# Substitutions in an antibody Fv against a Bacillota helix-turn-helix regulator

The modelled Fv covered a largely helical surface on its target, a helix-turn-helix transcriptional regulator from Bacillota. Acidic and basic side chains lay there among exposed hydrophobic groups and short loops.

Target sequence: MSEFTAKKLKEARVRAGLSQDEAANLMKLNKRAISQIEAAQRNLSADELAQFSRIYEVDVRELLFLEFTEAGEEQRLAAKYSSFFKLLEKLSDRDIEDVYWVIKRKVEGLL

Starting Fv: VH: QVQLVQSGAEVKKPGSSVKVSCKASGYTFADSRLHWVRQAPGQGLEWMGWIFPGIGKAQYNEKFKGRVTITADKSTSTAYMELSSLRSEDTAVYYCARRTYYSIYWGQGTTVTVSS VL: DIQMTQSPSSLSASVGDRVTITCKASQNIGFGLAWYQQKPGKAPKSLISSASRLQSGVPSRFSGSGSGTDFTLTISSLQPEDFATYFCQQFYSYPLTFGQGTKVEIK

A model of the two together, with the target as the first chain:
Amino acid sequence: MSEFTAKKLKEARVRAGLSQDEAANLMKLNKRAISQIEAAQRNLSADELAQFSRIYEVDVRELLFLEFTEAGEEQRLAAKYSSFFKLLEKLSDRDIEDVYWVIKRKVEGLL
Amino acid sequence: QVQLVQSGAEVKKPGSSVKVSCKASGYTFADSRLHWVRQAPGQGLEWMGWIFPGIGKAQYNEKFKGRVTITADKSTSTAYMELSSLRSEDTAVYYCARRTYYSIYWGQGTTVTVSS
Amino acid sequence: DIQMTQSPSSLSASVGDRVTITCKASQNIGFGLAWYQQKPGKAPKSLISSASRLQSGVPSRFSGSGSGTDFTLTISSLQPEDFATYFCQQFYSYPLTFGQGTKVEIK
Repeated sequence: MSEFTAKKLKEARVRAGLSQDEAANLMKLNKRAISQIEAAQRNLSADELAQFSRIYEVDVRELLFLEFTEAGEEQRLAAKYSSFFKLLEKLSDRDIEDVYWVIKRKVEGLL
Repeated sequence: QVQLVQSGAEVKKPGSSVKVSCKASGYTFADSRLHWVRQAPGQGLEWMGWIFPGIGKAQYNEKFKGRVTITADKSTSTAYMELSSLRSEDTAVYYCARRTYYSIYWGQGTTVTVSS
Repeated sequence: DIQMTQSPSSLSASVGDRVTITCKASQNIGFGLAWYQQKPGKAPKSLISSASRLQSGVPSRFSGSGSGTDFTLTISSLQPEDFATYFCQQFYSYPLTFGQGTKVEIK
């Protein structure tokens, strides 16, 4: 099991307001199994992952795939627009405001 | 299939308390959270808290500052929400709801009117 | 707490119109957003969960999109039964919070 998924499961548990003991009880596992899962030291079955998704009320896509997380979205946007950000660094604060207004008007459909 | 049936409408005086029941059927009551949500007349929806009956854990919206108590009776598959120190601002329709990640089922609502 | 801001607060539309309602979260909520329809005197009805998952029995003219902070509910061709108030709700973290609602009225 990836360290990414292990980290996401821990974050989801904490966000769901559950202790490791409570999660273990709901999963019908011992607390050591939850600790090992969150340390990427134990594999998960597909059924266990589905049950964690139900108990933690989290989308399985957020547990498995970086692109569906806030960090993955930030990385995707940074890569997609990297040349645009390099140009912004060369502008004055006033010029940045002008660019922002053009972007805003395009988003609003006024240009 | 999934059905949540709530207790009837109540009229209460300020300072008293109200206890609304929500009887669940069509799913394993112990295995999912049951939420309480209210809606004041002409207003939006406000989350009050949840209970997870299988472990007996409840969590509350801090806004109510300990005025709300949510409990469950697994033997009757019934959840309860008790709101104390009632104020006129607590006049609302109170809903229970069972939510899974992919679906939500609402009770029919219980009107609570707080007036002198 | 995560604030949910809907736009617009109300709109007037005719049968057959395409209606778009937006919901913005004050922080990233992944896919943890639901859309509800509510008619006067009735409990809310679930339309969309997980940002884009159409609920059973909901007509295909309803669709949801978005992730992160920006979400959209679209009604492709408004029908007479669609005049109602629509709410978004985040279920990413506690306390759970709702948008203030968008009332869709007949023109």

Every structure and effect reported here came from computational prediction, not measurement. Binder residues are marked VH or VL, and unmarked residues belong to the target. Numbering is sequential along each chain. Each mutant was built from and compared with the reference, the best design up to that point.

## 1. VL Gly30Tyr

In the starting Fv, VL Gly30 of CDR-L1 only grazed Glu62. Predicted binding was stronger with tyrosine, and this mutant became the reference. The new side chain hydrogen-bonded to Lys8 and lay against Glu62, Phe68 and Thr69, probably covering surface that glycine had left open. Elsewhere, VH Phe52 gained contact with Ile55, while VL Asn28 lost contact with Glu70.

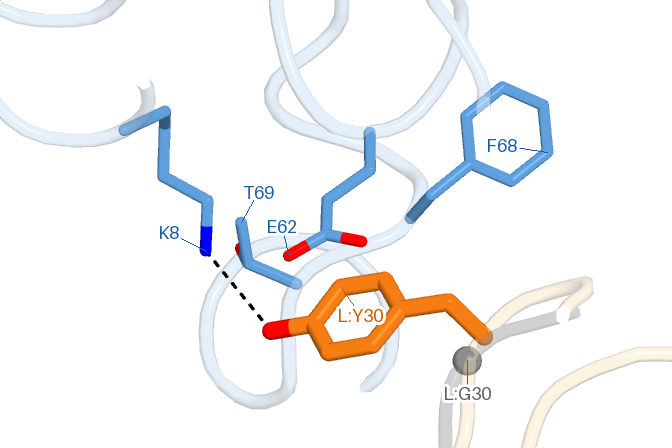
VL Gly30Tyr is shown with the old residue in gray, the new in orange, and target Lys8, Glu62, Phe68 and Thr69 in blue. These views use one predicted model apiece and draw its polar contacts as dashes; the text counts only contacts that most of the models share.

## 2. VH Arg33Ser/VL Phe31Ile

VH Arg33 of CDR-H1 formed a salt bridge with Glu57 and hydrogen-bonded to the backbone of Ala16 and Ile55. VL Phe31 of CDR-L1 rested against Asp59, Arg61 and Phe68. Predicted affinity fell sharply, and the reference was kept. The mutant could not be placed reliably on the target. Serine presumably lacked the reach and charge of arginine, but either substitution could have caused the loss.

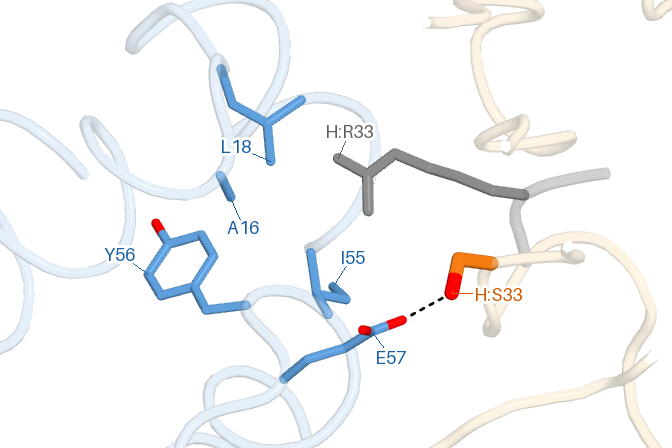
VH Arg33Ser is shown with target Ala16, Ile55 and Glu57.

## 3. VL Tyr30Arg

Arginine replaced the tyrosine that contacted Lys8, Glu62, Phe68 and Thr69. The substitution was predicted to be deleterious and was dropped. VL Arg30 formed a salt bridge with Glu62 and touched Glu70, but the other tyrosine contacts disappeared. VL Tyr92 also lost its side-chain hydrogen bond to Arg15, and VH Arg98 approached the like-charged Arg54. These costs apparently outweighed both the ion pair and new hydrogen bonds from VH Tyr102.

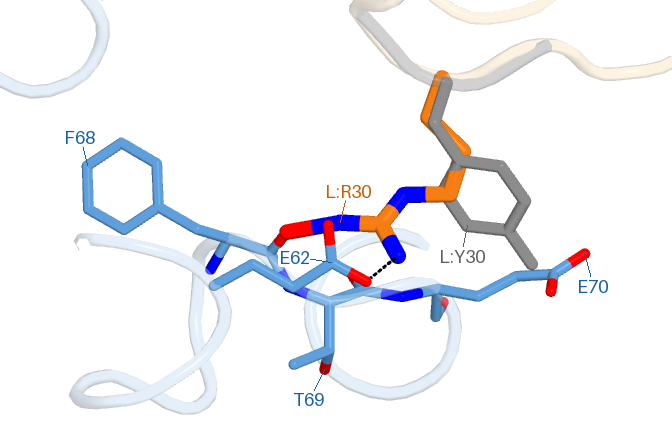
VL Tyr30Arg is shown near target Glu62, Phe68, Thr69 and Glu70, with the old binder superposed on the new pose.

## 4. VH Arg33Trp/VL Phe31Tyr

Tryptophan replaced the arginine linking Ala16, Ile55 and Glu57, and a hydroxyl was added to the ring beside Asp59, Arg61 and Phe68. Predicted binding was much weaker, leaving the reference unchanged. No dependable binding orientation emerged. Tryptophan cannot form a salt bridge, which may have mattered, although the effect of the hydroxyl was not isolated.

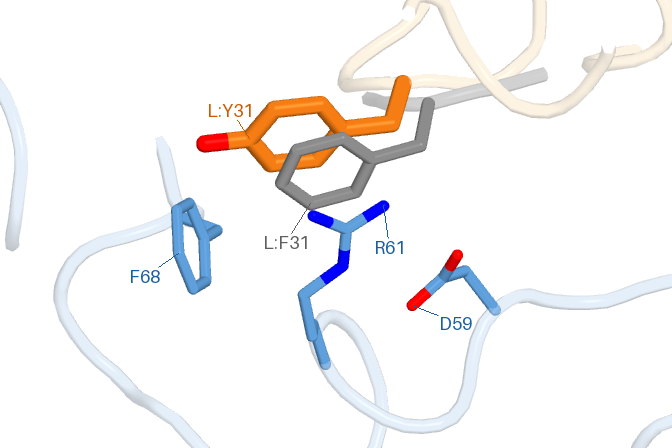
VL Phe31Tyr is superposed on the earlier pose beside target Asp59, Arg61 and Phe68.

## 5. VH Phe52Tyr/VL Ser52Asp

VH Phe52 of CDR-H2 lay against the target's Leu26 and Ile55, whereas VL Ser52 of CDR-L2 had no consistent partner. Predicted affinity rose, and both substitutions were carried forward. VH Tyr52 kept only the Leu26 contact, and VL Asp52 formed a salt bridge with Arg61. That charge pairing was a plausible contributor, but neither substitution was tested alone.

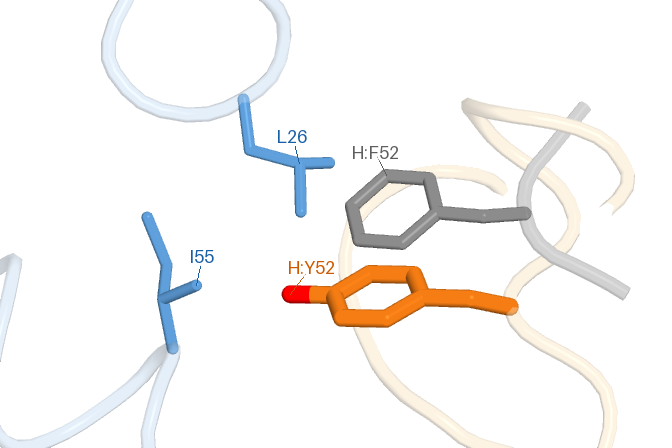
VH Phe52Tyr is shown with target Leu26 and Ile55.

## 6. VH Arg33Lys/VL Tyr92Phe

VH Arg33 engaged Ala16, Ile55 and Glu57. VL Tyr92 of CDR-L3 lay along Arg15 and hydrogen-bonded to it through both backbone and side chain. The pair weakened predicted binding and was not retained. VH Lys33 preserved the Glu57 salt bridge and the Ala16 bond but lost the bond to Ile55, while VL Phe92 lost the side-chain bond to Arg15. Either missing hydrogen bond could explain why such conservative substitutions were costly.

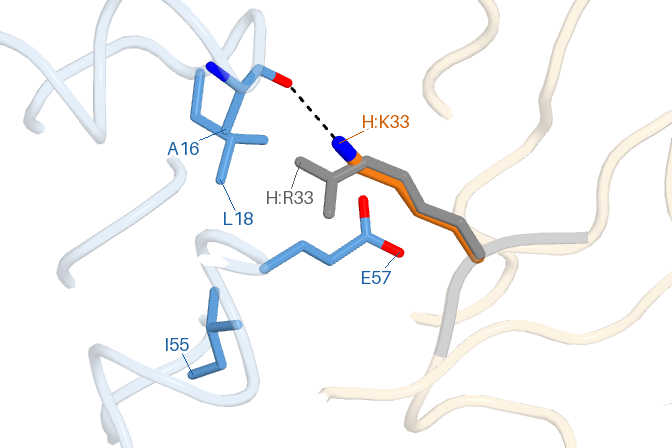
VH Arg33Lys is shown with target Ala16, Ile55 and Glu57.

## 7. VL Arg53Ser/VL Tyr92Glu

VL Arg53 of CDR-L2 made no persistent target contact at this stage, and VL Tyr92 held Arg15. A large fall in predicted affinity followed, so the reference stood. VL Ser53 also lacked a partner. VL Glu92 traded the tyrosine's packing and hydrogen bonds for a salt bridge with Arg15, and VL Ser93 lost contact with that residue. The new carboxylate also sat near Glu62, suggesting that repulsion contributed to the combined effect.

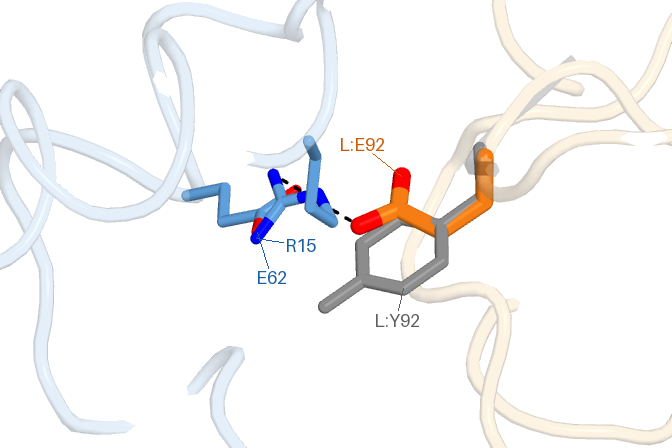
VL Tyr92Glu is shown with target Arg15 and Glu62.

## 8. VL Tyr92Trp

The tyrosine against Arg15 was exchanged for a larger aromatic residue. This was predicted to be strongly deleterious and was discarded. VL Trp92 kept the backbone bond and touched both Arg15 and Glu62, but made no side-chain hydrogen bond. VL Tyr30 also lost its bond to Lys8. The bulkier ring may have disturbed polar contacts beyond its own position.

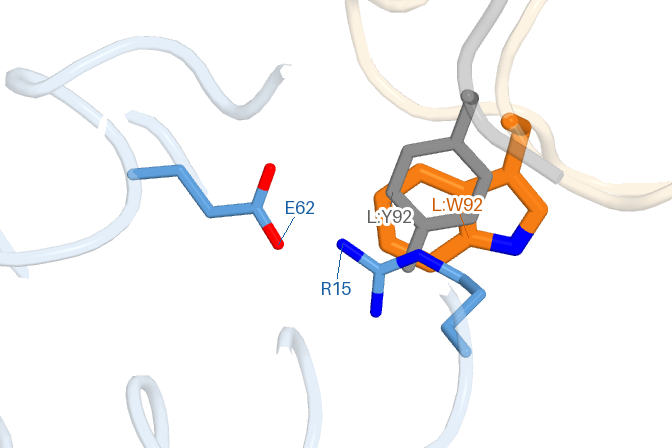
VL Tyr92Trp is shown with target Arg15 and Glu62.

## 9. VH Tyr102Asp

VH Tyr102 of CDR-H3 had no stable contact with the target. Aspartate strengthened predicted binding and entered the reference. It made no stable contact either, so direct interactions did not explain the gain.

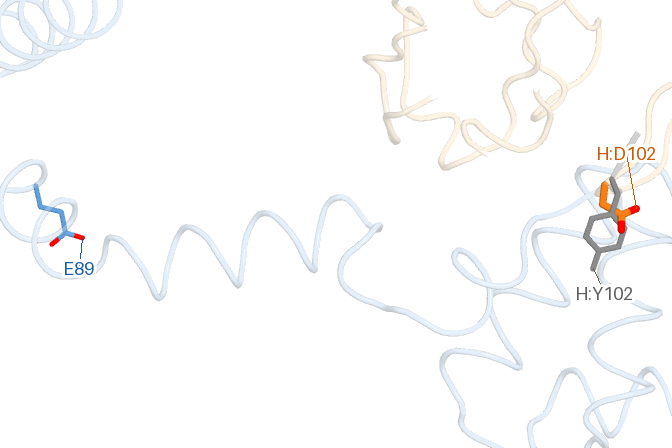
VH Tyr102Asp is shown with target Glu89.

## 10. VH Lys57Ser

VH Lys57 of CDR-H2 lay against Glu22, formed a salt bridge with it and hydrogen-bonded to the Gly17 backbone. Predicted affinity fell with serine, and lysine was kept. VH Ser57 made only a hydrogen bond to Glu22, while VH Tyr101 gained contact with Arg54. The length and charge of lysine probably let it serve both of its partners at once.

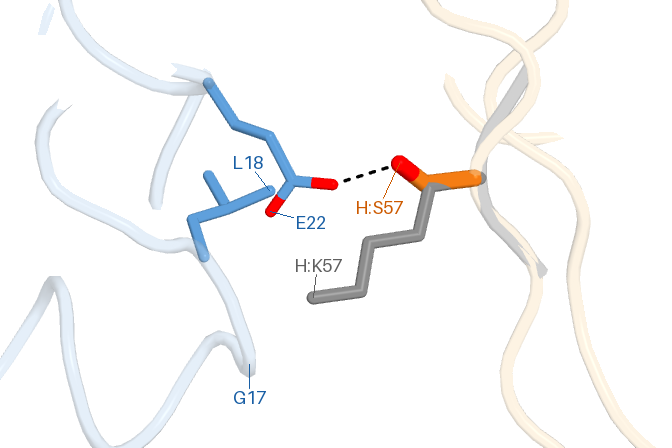
VH Lys57Ser is shown with target Gly17, Leu18 and Glu22.

## 11. VH Tyr101Asp/VL Phe91Leu

In the reference, VH Tyr101 of CDR-H3 only brushed Ser53, Arg54, Val58 and Asp59, and VL Phe91 of CDR-L3 had marginal contact with Glu57. The mutant showed far weaker predicted binding and was set aside. Its placement on the target was uncertain. Aspartate may have been repelled by Asp59, or leucine may have supported the loops less well.

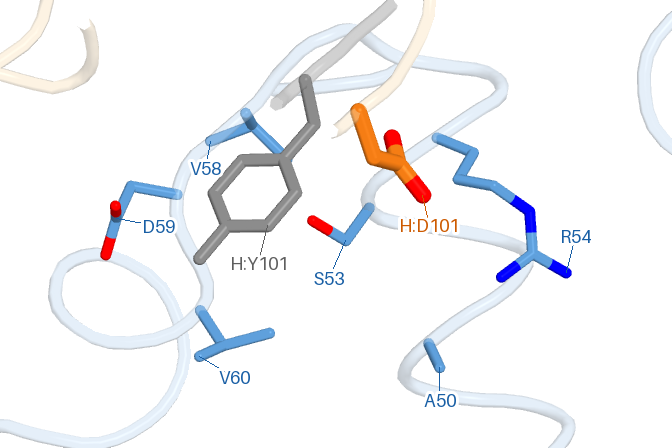
VH Tyr101Asp is superposed on the earlier pose beside target Ser53, Arg54, Val58 and Asp59.

## 12. VH Tyr101Ile/VL Tyr92His

Isoleucine replaced the loosely engaged VH Tyr101, and histidine replaced the VL tyrosine bonded to Arg15. Together they were predicted to be beneficial, and both joined the reference. VH Ile101 settled against Arg54, Glu57 and Val58, while VL His92 reproduced the packing and hydrogen bonds with Arg15. The branched side chain may have fitted more closely while histidine preserved existing interactions, but their contributions were not separated.

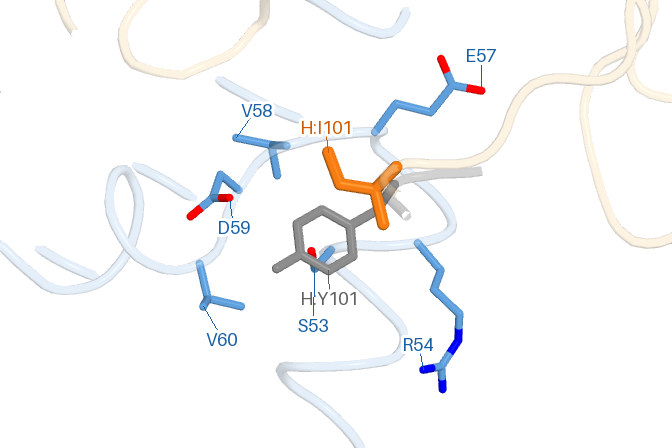
VH Tyr101Ile is shown with target Arg54, Glu57, Val58 and Asp59.

## 13. VL Tyr30Leu/VL Ser93Asp

VL Tyr30 spanned Lys8, Glu62, Phe68 and Thr69, and VL Ser93 of CDR-L3 touched Arg15. Predicted binding was weaker, and neither substitution was kept. VL Leu30 retained only Glu62, and VL Asp93 scarcely reached Arg15 despite its complementary charge. VL Asn28 also lost a hydrogen bond to the Phe68 backbone. New contacts from VH Ile101 and VL Phe31 apparently did not compensate.

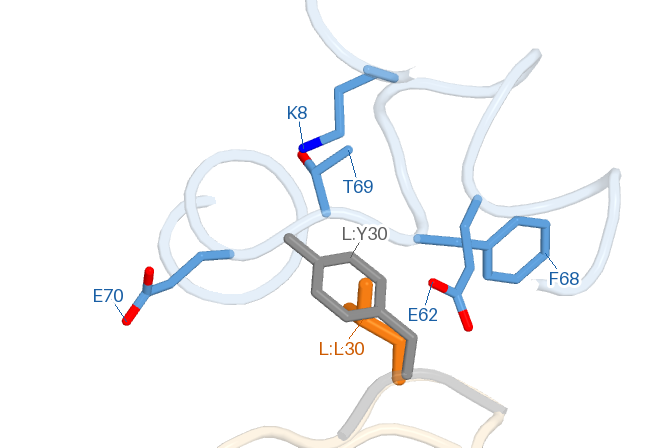
VL Tyr30Leu is shown with target Lys8, Glu62, Phe68 and Thr69.

## 14. VH Ile55Ser/VL Phe31Met

VH Ile55 of CDR-H2 covered Glu22, Asn25 and Leu26, while VL Phe31 covered Asp59, Arg61 and Phe68. Predicted affinity fell steeply, and the reference remained. VH Ser55 merely skimmed Leu26, and VL Met31 held only Phe68. VL Asn28, VL Tyr30 and VL Ser93 lost interactions too. Reduced packing at either or both substituted sites was the likely cause.

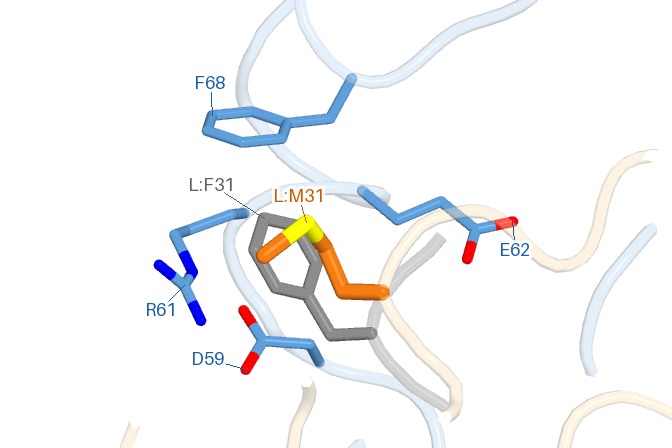
VL Phe31Met is shown with target Asp59, Arg61, Glu62 and Phe68.

## 15. VL Tyr30Gln/VL Phe31Arg

Flexible polar residues replaced the adjacent CDR-L1 rings, which both touched Phe68 and between them reached Lys8, Asp59, Arg61, Glu62 and Thr69. The pair was predicted to be highly deleterious and was not adopted. VL Gln30 made only glancing contact with Glu62 and Glu70, and VL Arg31 retained just Phe68. Contacts around VH Arg33 and Glu57 also rearranged. Loss of aromatic packing may have unsettled the wider interface.

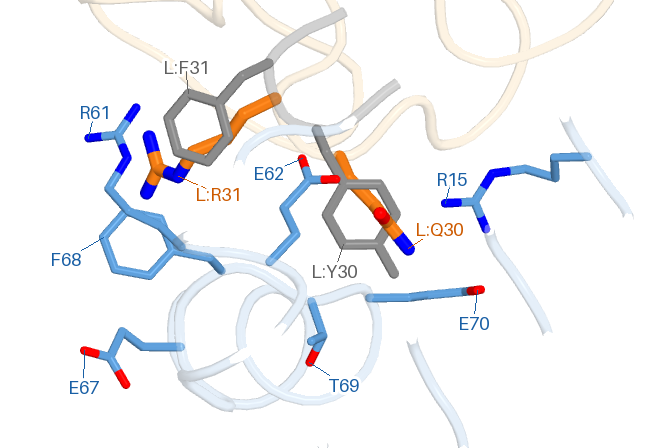
VL Tyr30Gln/VL Phe31Arg is shown with target Arg61, Glu62, Phe68, Thr69 and Glu70.

## Final design and target preferences

Mutant 12 was the best design, with much stronger predicted binding than the starting Fv and a confidently modelled interface. It carried VH Phe52Tyr/Tyr101Ile/Tyr102Asp and VL Gly30Tyr/Ser52Asp/Tyr92His.

Final Fv: VH: QVQLVQSGAEVKKPGSSVKVSCKASGYTFADSRLHWVRQAPGQGLEWMGWIYPGIGKAQYNEKFKGRVTITADKSTSTAYMELSSLRSEDTAVYYCARRTIDSIYWGQGTTVTVSS VL: DIQMTQSPSSLSASVGDRVTITCKASQNIYFGLAWYQQKPGKAPKSLISSADRLQSGVPSRFSGSGSGTDFTLTISSLQPEDFATYFCQQFHSYPLTFGQGTKVEIK

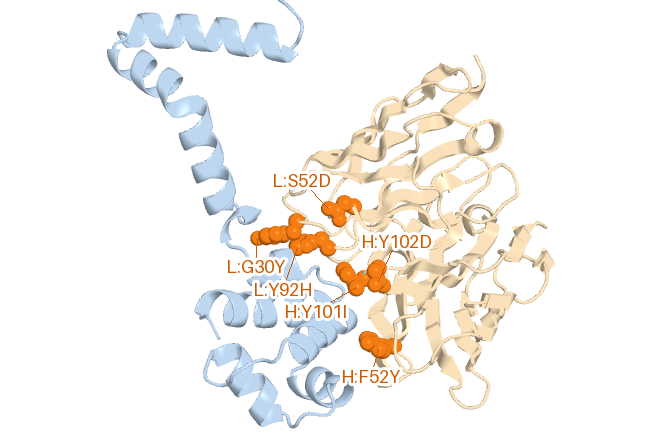
The final complex is shown with the target in pale blue, the binder in pale orange and the substituted side chains as orange spheres.

In VH, the predictions favored long basic side chains that reached both a target carboxylate and nearby backbone: VH Arg33 at Glu57 and VH Lys57 at Glu22. The preferred design also packed VH Tyr52 and VH Ile55 against Leu26, and VH Ile101 against Val58. VH Asp102 was favored without an evident contact.

In VL, they favored aromatic rings at positions 30 and 31 around Phe68, with VL Tyr30 also reaching Lys8. An acid at VL 52 suited Arg61, and a hydrogen-bonding ring at VL 92, histidine or tyrosine, suited Arg15.

The predictions argued against tryptophan or an acid at VL 92, non-aromatic residues at VL 30 and 31, serine at VH 55 or 57, aspartate at VH 101, and replacement of VH Arg33. A new salt bridge did not pay where it displaced ring packing and hydrogen bonds. Only VL 30, VL 92, VH 57 and VH 102 were varied singly, so the other preferences remained less certain.